# Mutating a two-helix minibinder against an Mth938-like protein

The target is an Mth938-like domain-containing protein, shown here as what may be a single domain: MKIEHYSWGKIVIDGQIYTSDVIIYPDHVNASWWRKEGHNLHVEDLIDVIAANPESVIIGTGALGVMKVPKETEAHLESRGIRVHVERTGKAVELFHTLQKDKKVIAALHLTC

The starting binder has 63 residues: SETEEYRELIREMEEEFEELLRELEREAGGGDEEDRERFRRLRRDFEEDIRILEDLMERDDNQ

The site on the target combines strand residues, such as S7 and K10, with loops carrying W8, T19, L64, T112 and C113. In the starting design, the binder's first helix runs past target R88, L64, S7, W8 and K10, while its second helix meets W8, C113 and L64.

All structures and binding outcomes here come from computational prediction, not from experiment. Each step mutates the baseline, meaning the best design so far, and is compared with it.

## Around target W8

Q: Is M13V predicted to leave binding intact?

A: No, it is predicted to impair binding. M13, on the binder's first helix, lies against the indole ring of target W8. With valine there, the model finds no reliable placement for the binder. The shorter side chain may not reach the ring in this arrangement of the helices. The starting design remains the baseline.

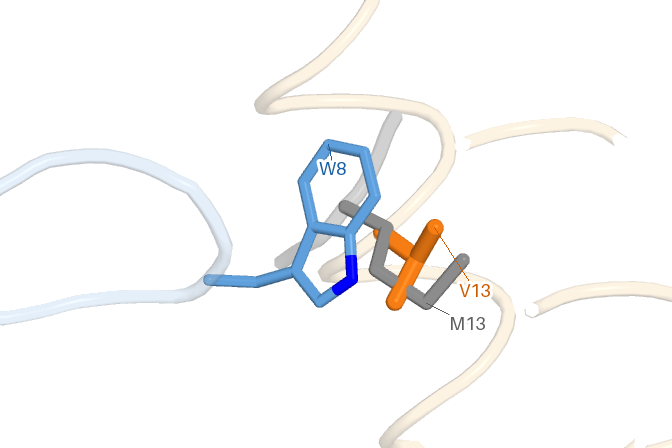
Binder M13V beside target W8, with the old side chain in gray, the new one in orange and the target in blue. Each close-up shows one of several predicted models, with close polar atoms joined by dashes; the text goes by what most predictions agree on, which may be fewer bonds.

Q: Relative to the baseline, is the M13E and D49W variant predicted to be a tighter or a looser binder?

A: Much looser, and its position on the target becomes uncertain. Binder D49, on the second helix, hydrogen-bonds to target W8 and to the backbone of C113, and rests against both residues. Tryptophan puts a bulky ring in that polar spot, while glutamate brings a charge to the greasy contact at binder position 13. Either could be responsible, and neither is kept.

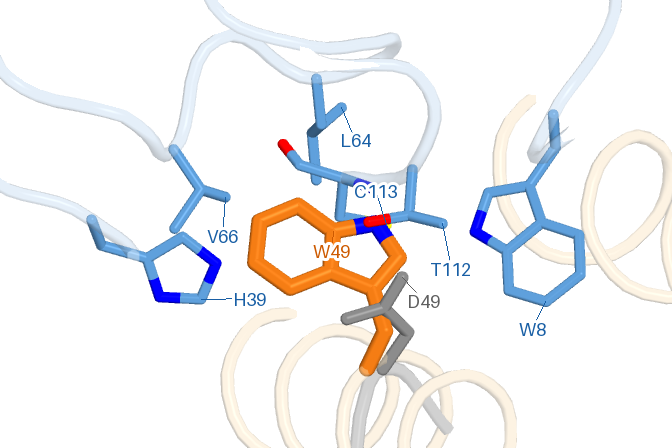
D49W, with the variant laid onto the earlier design's pose, among target W8, H39, L64, V66, T112 and C113.

Q: How would E12Q with R38F change the modelled interaction?

A: It would weaken it greatly, leaving no dependable binding geometry. Binder E12 lies against target S7 and hydrogen-bonds to the backbone of W8, and glutamine may be a poorer acceptor there. Binder R38 only grazes target T19, but phenylalanine replaces its charge with an oily ring. The two effects cannot be separated, and the pair is dropped.

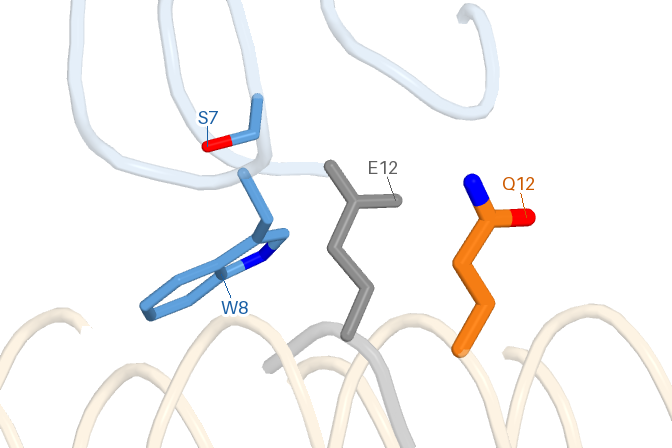
E12Q beside target S7 and W8.

Q: What is the expected effect of M13F on binding?

A: It is expected to diminish binding. The model no longer settles on a complex, so no contact can be seen replacing that between binder M13 and target W8. A rigid ring may fit less readily among the existing neighbours than flexible methionine does. The baseline is unchanged.

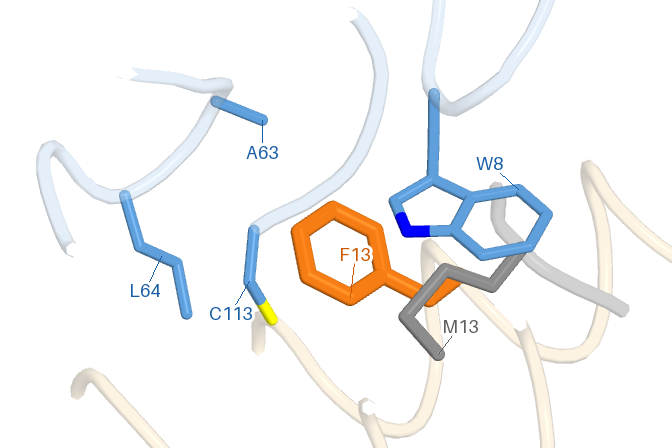
M13F with target W8, A63, L64 and C113.

Q: Which is predicted to bind more strongly, the baseline or the variant with M13F and L42I?

A: Neither; they look equivalent. Binder F13 touches target W8, A63 and L64, and I42 keeps leucine's contact with W8. The binder shifts, bringing its E16 and F17 against W8, with E16 also hydrogen-bonding to that residue's backbone. In exchange, binder E5, Y6 and L9 lose their respective contacts with target R88, L64 and A63.

Since M13F alone is unfavorable, L42I appears to compensate, perhaps by helping to accommodate the ring. The tie leaves the baseline in place.

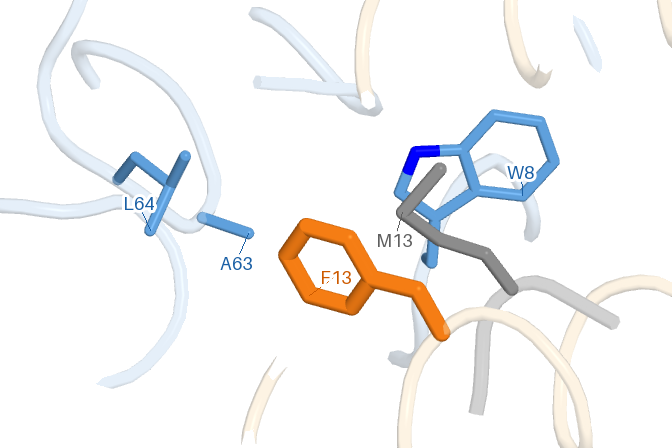
M13F in the double mutant, beside target W8, A63 and L64.

## The S7–K10 stretch and the W8–C113 surface

Q: Is the E12V and E16A variant predicted to bind more strongly?

A: No, it appears to bind more weakly, and the model cannot place it with assurance. Binder E16 hydrogen-bonds to target S7 and forms a salt bridge with K10, while binder E12 bonds to the backbone of W8. Valine and alanine side chains can make none of these polar links, which plausibly explains the loss. Both glutamates stay for the next step.

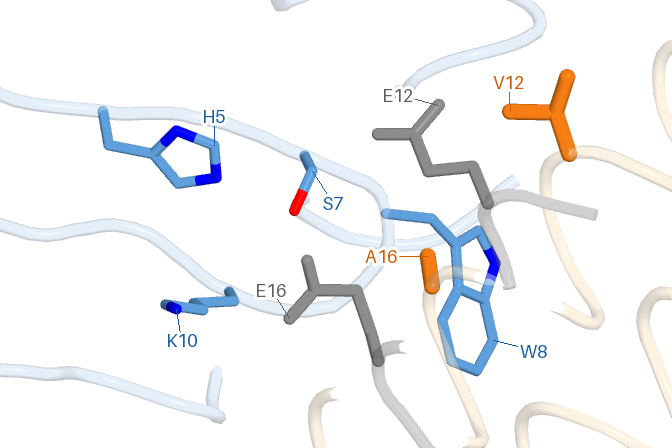
E16A and E12V with target H5, S7, W8 and K10.

Q: Does D49N leave predicted binding intact?

A: No, it severely impairs it, and no convincing complex emerges. Asparagine is about the size of aspartate but trades a charged oxygen for an amide NH2. That may upset the hydrogen bonds binder D49 makes with target W8 and the C113 backbone, although without a trustworthy structure this is only an inference. The mutation is discarded.

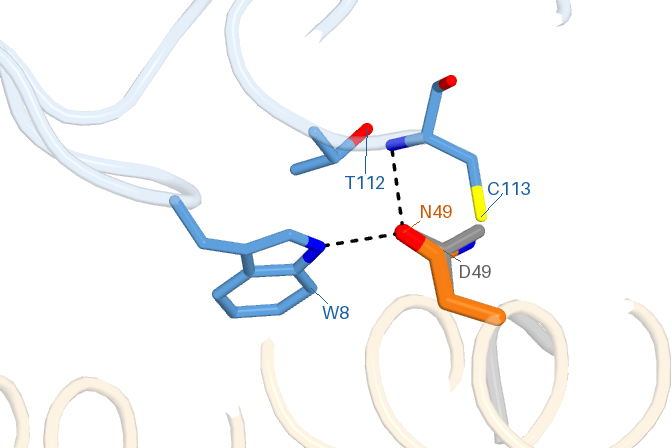
D49N beside target W8, T112 and C113.

Q: Is the F46V and I52E variant modelled as tighter or looser than the baseline?

A: Far looser, with no well-defined position on the target. Binder F46 sets its ring against target W8, and valine offers much less surface. Binder I52 only brushes target H39 and V66, but glutamate would bring a charge near that partly hydrophobic patch. Both mutations may contribute, and neither is carried forward.

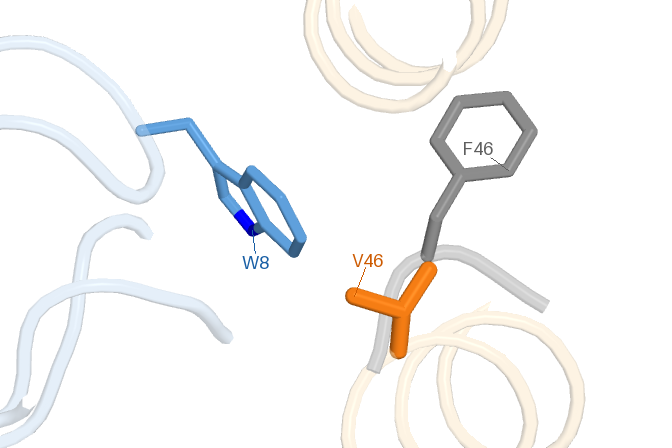
F46V beside target W8.

Q: How would F17Y change the predicted interaction?

A: It likely wouldn't change it. In this pose, binder position 17 makes no lasting contact with the target as either phenylalanine or tyrosine, so the added hydroxyl has no evident partner there. Binder D45 picks up a contact with target T112, without a clear benefit. The baseline keeps F17.

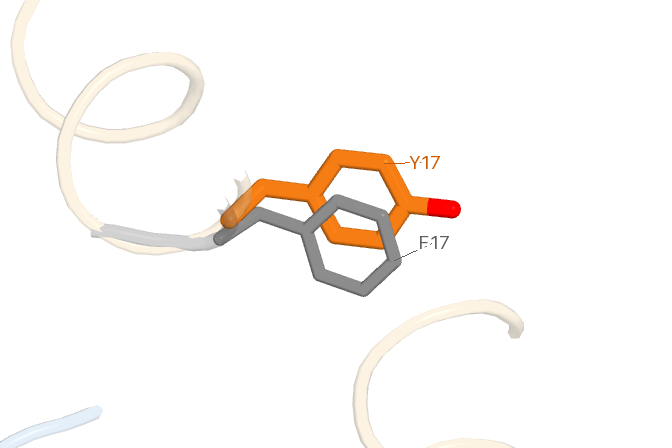
F17Y, with no target residue close enough to be drawn.

Q: What effect are L9M and D49S together expected to have?

A: They are expected to enhance binding. Binder L9 lies against target A63 and L64, whereas M9 only skims L64. Binder S49 retains a hydrogen bond to target W8 but gives up aspartate's contacts with C113.

The binder also shifts. Its E16 now bonds to the backbone of target W8, F17 meets W8, and L20 reaches G9. Meanwhile binder E5 loses target R88, Y6 loses L64, and E12 no longer rests on S7. A small hydroxyl at position 49 may permit this seating where asparagine does not, though neither mutation is tested alone. This variant becomes the baseline.

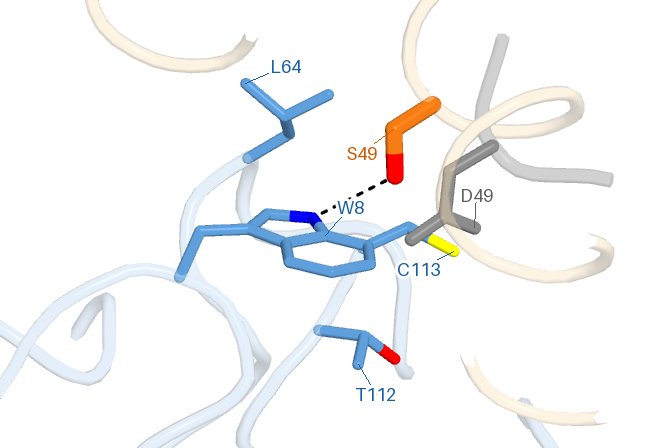
D49S with target W8, L64, T112 and C113.

## The flanks at target K10, L64 and T112

Q: Rank E23N against the baseline: which is predicted to bind more strongly?

A: The baseline. In its shifted pose, binder E23 forms a salt bridge with target K10, while the shorter, neutral N23 holds no stable contact. Binder E16 also loses its bond to the W8 backbone, L20 leaves target K10, and L24 leaves T19. New contacts from binder L20, L42 and D45 to target T19, W8 and C113, respectively, evidently do not compensate. The charge pair may help position the first helix, and E23 stays.

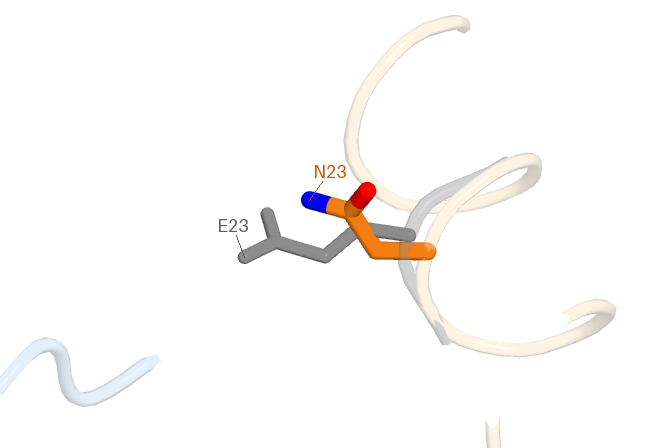
E23N, with the old binder laid onto the new pose and no target residue close enough to be drawn.

Q: Is L53R predicted to bind more strongly?

A: No, it appears to bind much more weakly, and the model loses track of where the binder sits. Binder L53 makes a leucine-to-leucine contact with target L64. Arginine puts a long, charged side chain against that hydrophobic surface, which is probably a poor match. It is not adopted.

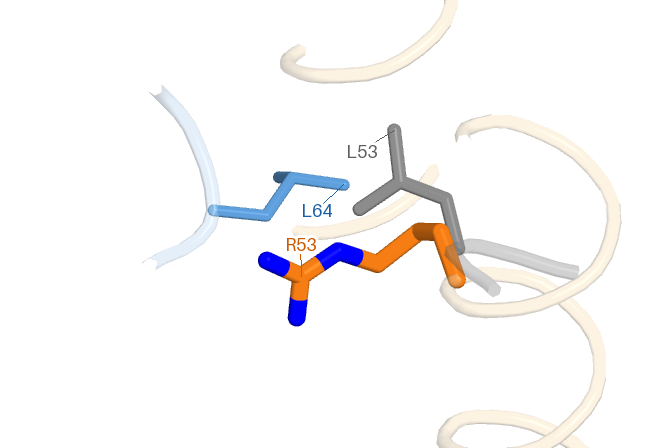
L53R beside target L64.

Q: Are E23L and D45E predicted to leave binding intact?

A: No, the pair impairs it. Binder L23 gives up the salt bridge to target K10 and makes only glancing contact with I17 and T19. Binder E45 preserves aspartate's contacts with target W8 and T112 and adds a hydrogen bond to H39. Elsewhere, binder E16 trades its bond to the W8 backbone for one to S7, while L20 gains target T19 and L42 gains W8.

The lost salt bridge is a reasonable suspect, given E23N, but D45E is not tested separately. The baseline stands.

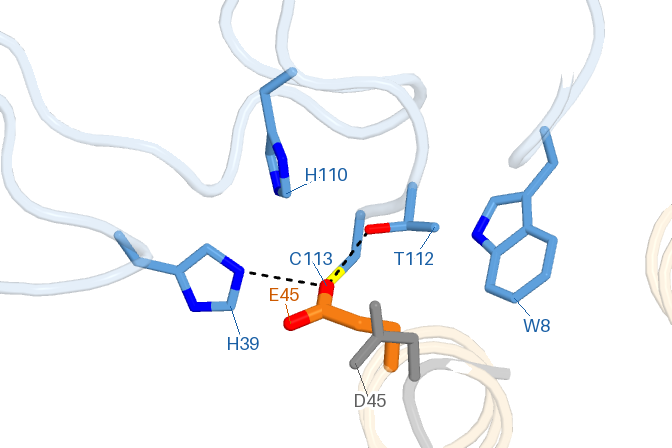
D45E among target W8, H39, H110, T112 and C113.

Q: Are E23D and L42F predicted to make a tighter or a looser binder?

A: Looser. Binder D23 still pairs with target K10, and F42 presses against W8, T19 and T112, which leucine only brushes. However, binder L24 loses target T19, and binder E48 loses C113. The larger ring or the shorter acid may pull the helices slightly out of place. Keeping the salt bridge is evidently not enough, and both mutations are dropped.

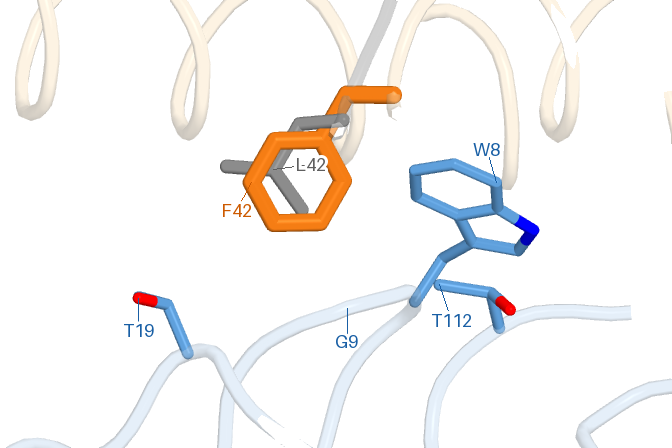
L42F beside target W8, G9, T19 and T112.

Q: How would L53F change the modelled interaction?

A: It would weaken it. Binder F53 touches target L64 just as leucine does, so the contacts do not explain the decline. Together with L53R, this suggests that shape matters here as well as hydrophobicity. Leucine stays.

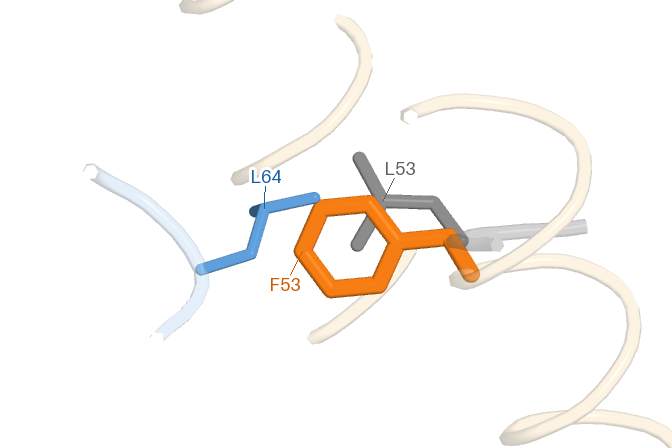
L53F beside target L64.

## The first helix at target S7 and W8

Q: What is the expected effect of M13V on the present baseline?

A: It is expected to enhance binding. Binder V13 touches target W8, as methionine does, and the contacts show no obvious reason for the gain. The same mutation is unfavorable in the starting design, but the binder now carries L9M and D49S and sits differently. With binder F17 also against W8, a compact side chain may suffice at position 13. This variant becomes the baseline.

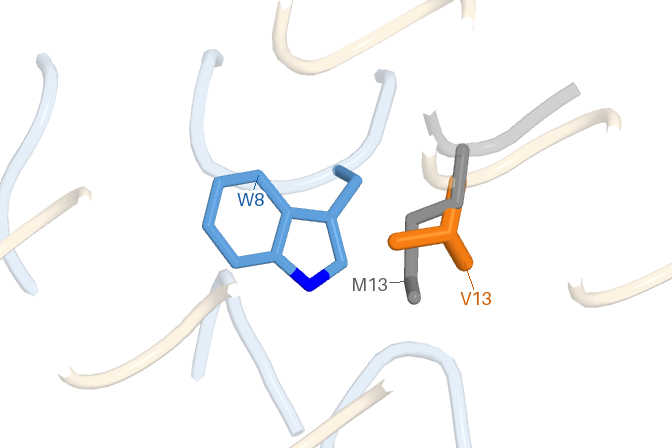
M13V, in the binder carrying L9M and D49S, beside target W8.

Q: Which is predicted to bind more strongly, the baseline or the variant with E16D and D60A?

A: The variant appears stronger. Like glutamate, binder D16 lies against target S7 and W8 and hydrogen-bonds to the W8 backbone. Binder position 60 has no persistent target contact before or after. Aspartate may make the same bond with less flexibility to lose, or alanine may steady the second helix, but the contacts do not settle it. Both mutations are carried forward.

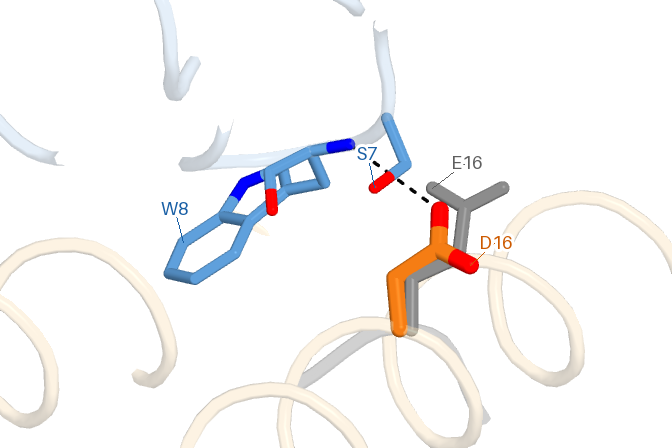
E16D beside target S7 and W8.

## What the target wants from a binder

The best design carries L9M, M13V, E16D, D49S and D60A. It is predicted to bind far better than the start, with a confidently modelled interface: SETEEYREMIREVEEDFEELLRELEREAGGGDEEDRERFRRLRRDFEESIRILEDLMERADNQ

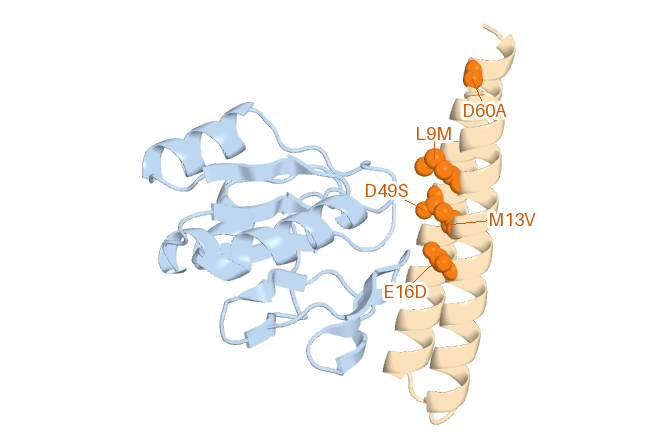
The whole final complex, with the target in pale blue, the binder in pale orange and the side chains that differ from the start as orange spheres.

The predictions favor a binder built around target W8. Binder V13, F17 and F46 give it hydrophobic neighbours, the small S49 hydrogen-bonds to it, and the short, acidic D16 bonds to its backbone. Binder D45 touches it too, while hydrogen-bonding to target T112. The preferred side chain at position 13 depends on the surrounding mutations and the pose.

On one flank, they favor glutamate at binder position 23 to pair with target K10, with binder L20 and L24 covering target G9, K10 and T19. Binder R41 adds a hydrogen bond to the T19 backbone. On the other flank, they favor aliphatic side chains, with binder I52 and L53 against target L64 and I52 also reaching V66.

The single mutations argue against asparagine at binder positions 23 or 49, and against arginine or phenylalanine at 53. Less directly, the paired mutations warn against stripping the acids from 12 and 16 together, or shrinking F46 while charging position 52. Added bulk or an extra contact does not by itself improve predicted binding at this site.